A nanobody against a PKD domain containing protein

The starting design is a nanobody (VHH) modeled against a PKD domain containing protein from Pseudomonadota, possibly just one domain of it. All structures and binding outcomes here are predictions from modeled interfaces, not measurements.

Target sequence: MFRALGGGLIVNQGRKNVQSKIRRGIYRHYKGKRYEVLDVARHSESEEWLVVYRALYGDYGLWVRPVTLFLEPVATPEGEVPRFALEKAF

Starting nanobody: EVQLVESGGGLVQTGDSLRLSCAASGSDVSFAVMAWFRQAPGKQRELVARVAYNGRARYADFAKVRFTISRDTAKQTVYLQMSSLRPEDTAVYYCAVFDTNGAYWGQGTQVTVSS

Numbering is sequential along each chain and follows no antibody scheme. In CDR1, binder Asp28 forms a salt bridge with target Lys21, Phe31 lies against target Gln13, Val18, Lys21 and Val67, and Val33 meets target Leu71. In CDR2, Arg50 pairs with target Glu72, while Ala52 and Tyr53 rest on the helix bearing target Thr68. In CDR3, Phe98 covers target Pro73 and Glu80 through Pro82, and Thr100 makes a backbone hydrogen bond with target Leu86. Framework residues Phe37, Arg45 and Trp105 gather around target Glu80.

Each variant makes one substitution in the nanobody and is compared with the working design, the best one up to that point.

1. Arginine 56 to methionine changes a CDR2 residue that only grazes target Glu48 and Thr68. The variant is a better predicted binder and becomes the working design. Met56 settles against Thr68, probably because a flexible, uncharged chain suits the threonine's methyl group better than an arginine with no firm salt bridge.

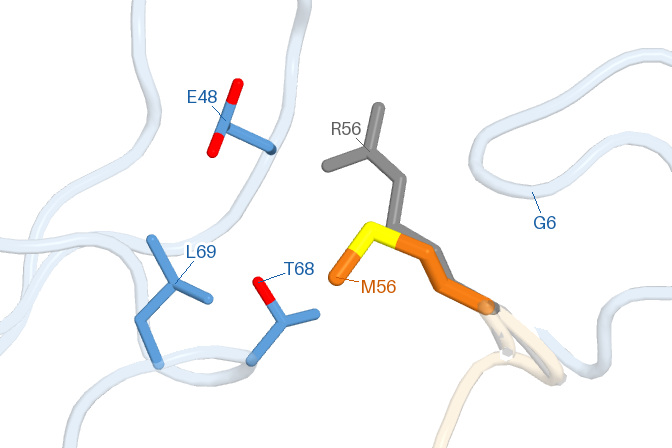
Arginine 56 to methionine near target Glu48, Thr68 and Leu69, with the old side chain gray, the new one orange and target residues blue. Each close-up shows one of several predicted models, with close polar atoms joined by dashes; a bond that most other predictions lack is treated as absent in the text.

2. Arginine 58 to serine replaces a CDR2 side chain that forms a salt bridge with target Glu72. Predicted binding is greatly reduced, and Arg58 stays. The model cannot place this variant reliably, so any explanation rests on what is removed. Serine is neutral and probably too short to reach the glutamate.

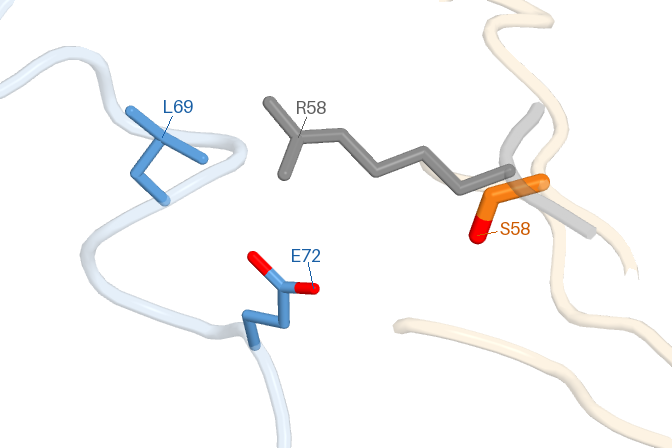
Arginine 58 to serine, with target Leu69 and Glu72.

3. Threonine 100 to proline alters the CDR3 residue that touches target Tyr27 and Leu71 and hydrogen bonds, backbone to backbone, with Leu86. This is a much poorer predicted binder and is dropped. No dependable complex emerges. Proline lacks an amide hydrogen and restricts the backbone, which may disturb the pairing with Leu86, and it also gives up threonine's small polar side chain.

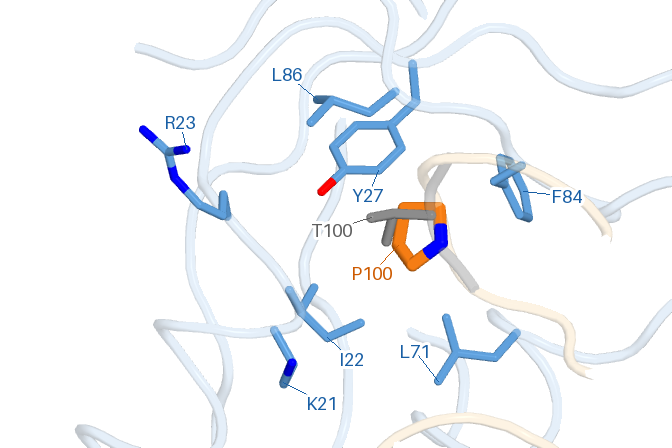
Threonine 100 to proline among target Lys21, Tyr27, Leu71 and Leu86.

4. Phenylalanine 31 to leucine swaps the CDR1 ring lying against target Gln13, Val18 and Lys21. Predicted binding is improved, and Leu31 joins Met56 in the working design. Leucine touches the same residues, so the contacts alone do not explain the gain. A smaller hydrophobic group may fit more comfortably against the valine and the lysine's carbon chain.

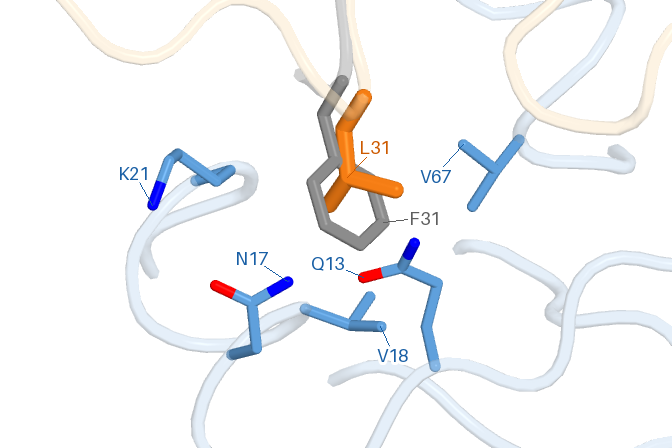
Phenylalanine 31 to leucine beside target Gln13, Val18, Lys21 and Val67.

5. Tyrosine 53 to phenylalanine removes the hydroxyl from a CDR2 ring that contacts target Gln13, Val67 and Thr68. The result is a far poorer predicted binder, so tyrosine is kept. The variant's position on the target is uncertain. Since only the hydroxyl differs, that group may supply a polar interaction that the bare ring cannot.

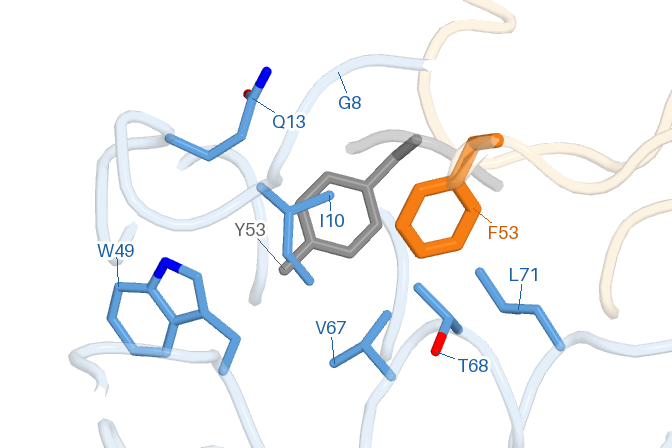
Tyrosine 53 to phenylalanine, with target Gln13, Trp49, Val67 and Thr68.

6. Tyrosine 53 to aspartate puts a short acid in place of the same ring, next to target Gln13, Val67 and Thr68. Predicted binding is sharply reduced, and the working design stands. The model finds no convincing arrangement. Aspartate is polar, but it probably lacks both the reach of the hydroxyl and the surface to cover Val67.

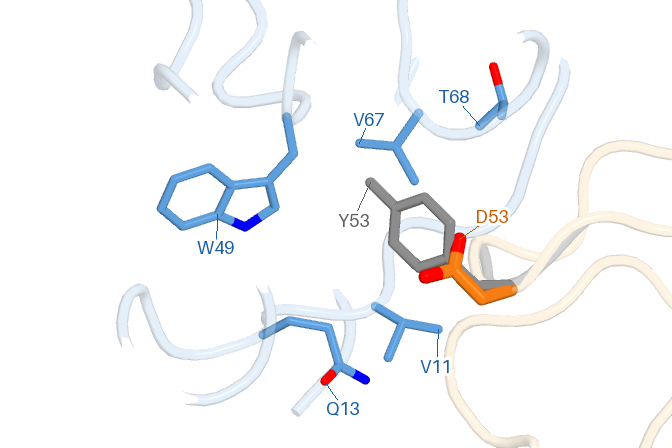
Tyrosine 53 to aspartate, overlaid on the earlier design's pose, near target Gln13, Trp49, Val67 and Thr68.

7. Leucine 31 to asparagine introduces an amide where CDR1 meets target Gln13, Val18 and Lys21. The variant is a much poorer predicted binder, and Leu31 remains. Its docking is unresolved. Asparagine is close to leucine in size, which suggests that hydrophobic character, shared by leucine and phenylalanine, matters here.

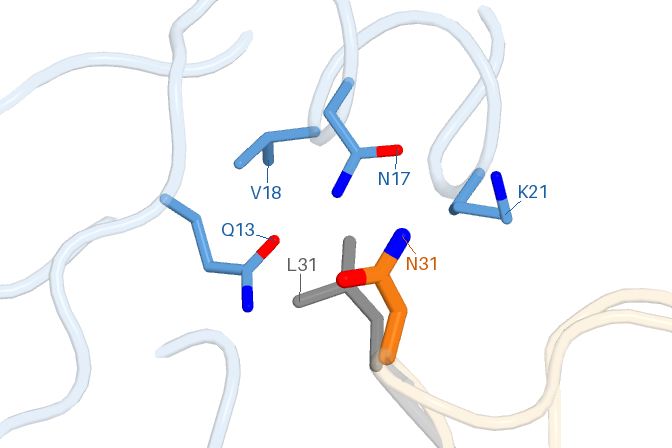
Leucine 31 to asparagine, superimposed on the earlier design's pose, with target Gln13, Val18 and Lys21.

8. Phenylalanine 98 to leucine changes the CDR3 ring spanning target Pro73, Glu80, Val81 and Pro82. With it, predicted binding is greatly reduced, so Phe98 is retained. The complex is no longer modeled with confidence. Aromatic faces stack well on proline rings, and leucine is probably too small and the wrong shape to cover this patch.

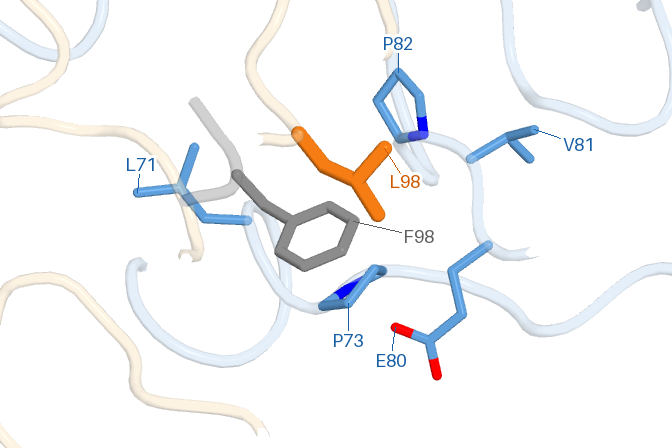
Phenylalanine 98 to leucine against target Pro73, Glu80, Val81 and Pro82.

9. Alanine 103 to leucine enlarges a CDR3 residue in only glancing contact with target Glu80 and Pro82. A far poorer predicted binder results, and it is set aside. There is no trustworthy placement to inspect. The added bulk may crowd the neighborhood of Glu80 or reshape the loop that carries binder Phe98 and Thr100.

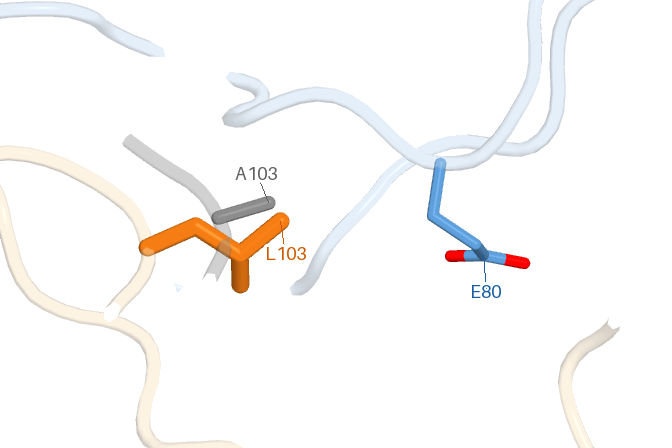
Alanine 103 to leucine next to target Glu80.

10. Tyrosine 53 to histidine offers a smaller, polar ring to target Gln13, Val67 and Thr68, which the tyrosine contacts. Predicted binding is strongly reduced, and Tyr53 stays. No secure binding mode appears. Histidine can hydrogen bond but does not reach as far. Together with phenylalanine and aspartate, it suggests that the site needs both the full ring and the hydroxyl at its tip.

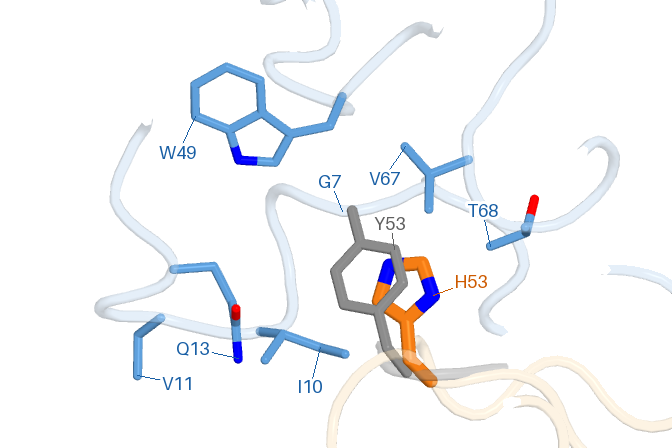
Tyrosine 53 to histidine, with target Gln13, Trp49, Val67 and Thr68.

11. Asparagine 54 to aspartate adds a negative charge to a CDR2 residue that brushes target Leu9, Val11 and Thr68. This variant is a much poorer predicted binder and is not carried forward. Its orientation is unreliable. A charge near nonpolar side chains may be costly, though such faint contacts hardly account for so large a loss.

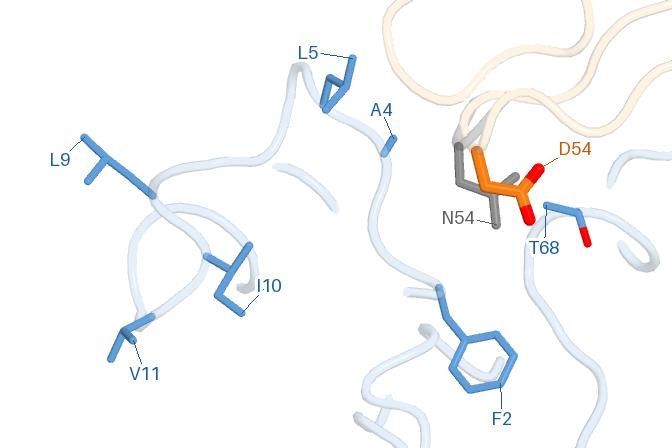
Asparagine 54 to aspartate near target Leu9, Val11 and Thr68.

12. Aspartate 28 to isoleucine replaces the CDR1 acid that lies against target Lys21 and forms a salt bridge with it. Predicted binding is heavily reduced, so Asp28 is kept. The model does not settle on a complex. Isoleucine could touch the lysine's carbon chain but cannot pair with its charge, the likely cause of the loss.

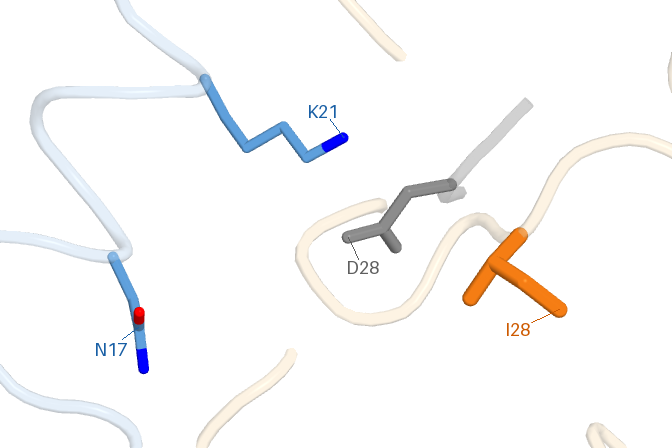
Aspartate 28 to isoleucine beside target Asn17 and Lys21.

13. Leucine 31 to aspartate brings an acid to the spot where leucine contacts target Gln13, Val18 and Lys21. It makes a far poorer predicted binder, and the working design keeps leucine. The placement is again doubtful. Although Lys21 is close, it already pairs with binder Asp28, and as with asparagine, losing the hydrophobic cover over Val18 probably dominates.

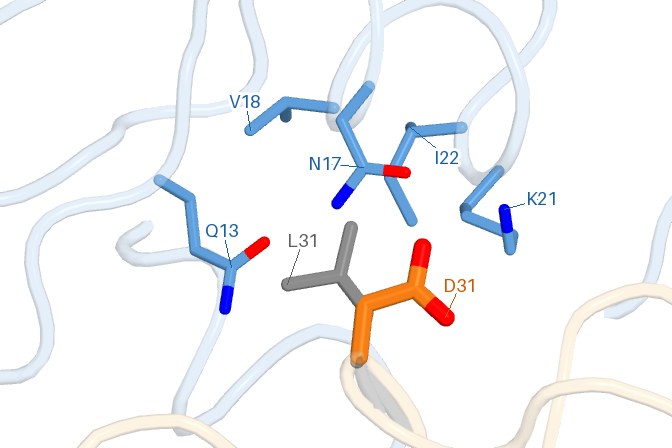
Leucine 31 to aspartate, laid onto the earlier design's pose, with target Gln13, Val18 and Lys21.

14. Glycine 55 to arginine adds a long, charged side chain at a CDR2 position with no consistent target contact. Predicted binding is greatly reduced, and Gly55 remains. The variant has no well-defined position on the target, and no lost contact explains this. Glycine may permit a backbone turn that arranges the neighboring binder residues Tyr53 and Met56.

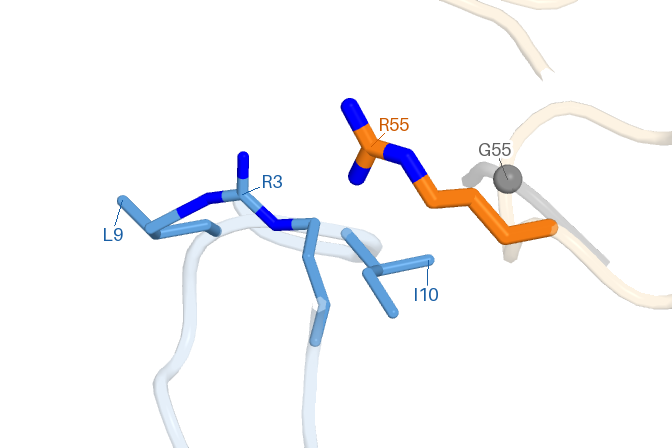
Glycine 55 to arginine, with target Arg3, Leu9 and Ile10.

15. Alanine 52 to leucine enlarges the CDR2 methyl group resting on target Thr68. The variant is a much poorer predicted binder and is discarded. Modeling gives no credible fit. Alanine probably fills the available space already, so leucine would push the loop away from the target helix.

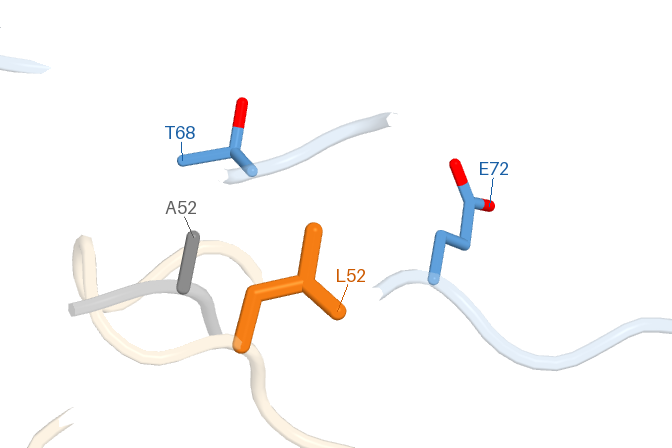
Alanine 52 to leucine near target Thr68 and Glu72.

16. Arginine 50 to tyrosine exchanges a CDR2 residue that forms a salt bridge with target Glu72 and touches Pro73. This is a better predicted binder, and Tyr50 enters the working design alongside Leu31 and Met56. The tyrosine hydrogen bonds to Glu72 and lies against both Glu72 and Pro73. It likely keeps a polar link while adding a flat packing surface, and binder Arg58 is still available to balance the charge.

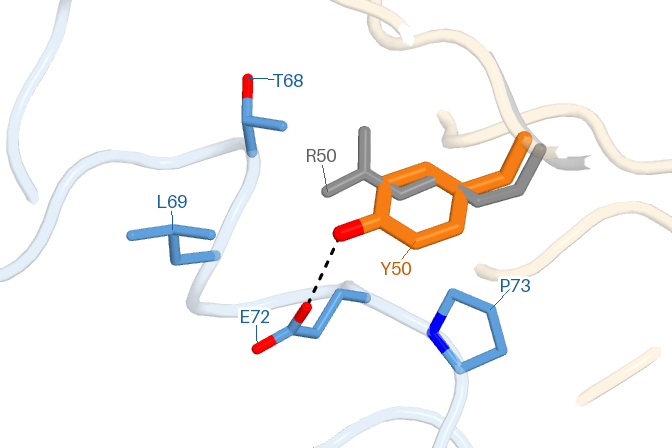
Arginine 50 to tyrosine, with target Thr68, Glu72 and Pro73.

17. Threonine 100 to arginine lengthens a CDR3 residue that now touches target Tyr27 and hydrogen bonds to the backbones of Lys21 and Leu86. Predicted binding is greatly reduced, and Thr100 stays. Arg100 keeps the Leu86 bond, hydrogen bonds to the Ser20 and Lys21 backbones, and lies along Lys21, Arg23 and Leu86, while binder Val33 gains contact with target Thr68. These additions do not explain the loss. Contact with Tyr27 disappears, however, and a positive charge now sits beside Lys21 and Arg23, so threonine's compact, neutral fit may be what counts.

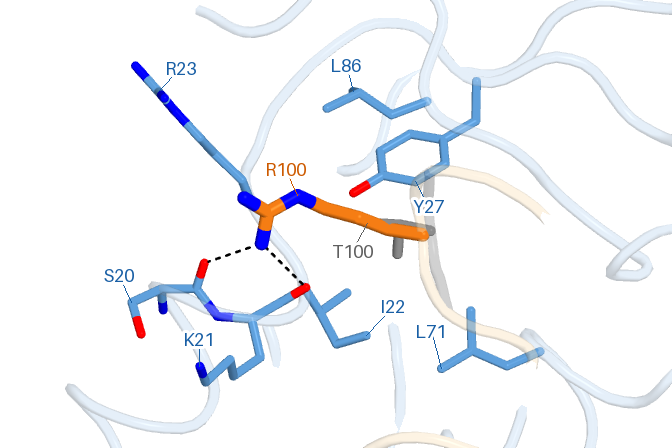
Threonine 100 to arginine among target Ser20, Lys21, Arg23, Tyr27 and Leu86.

The best design overall is variant 16, which combines Leu31, Tyr50 and Met56. It is a far better predicted binder than the starting nanobody, and its interface is modeled with confidence.

Final nanobody: EVQLVESGGGLVQTGDSLRLSCAASGSDVSLAVMAWFRQAPGKQRELVAYVAYNGMARYADFAKVRFTISRDTAKQTVYLQMSSLRPEDTAVYYCAVFDTNGAYWGQGTQVTVSS

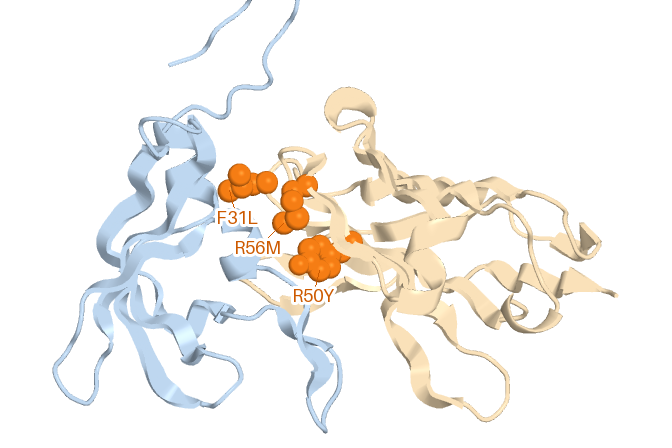
The whole final complex, with the target pale blue, the binder pale orange and the side chains that differ from the start as orange spheres.

Around target Val18 and Lys21, the predictions favor an acid at binder position 28 and a hydrophobic side chain at 31, leucine more than phenylalanine. Near target Val67 and Thr68, they favor a small alanine at 52, methionine at 56 and tyrosine at 53. In the final model, Tyr53 also touches target Trp49 and hydrogen bonds to its backbone, which may explain why no replacement serves.

At target Glu72 and Pro73, the preferred binder residues are tyrosine at 50, arginine at 58 and phenylalanine at 98, whose ring extends to Pro82. Threonine at 100 links CDR3 to target Lys21, Tyr27 and Leu86. Binder Val33 on target Leu71, and Phe37, Arg45 and Trp105 around target Glu80, persist in the interface but are untested.

The predictions disfavor polar groups at binder position 31, added bulk at 52, 55 or 103, an acid at 54, proline or arginine at 100, and giving up the salt bridges at 28 or 58. The favored substitutions all adjust packing at positions already touching the target, while keeping a polar partner for Glu72.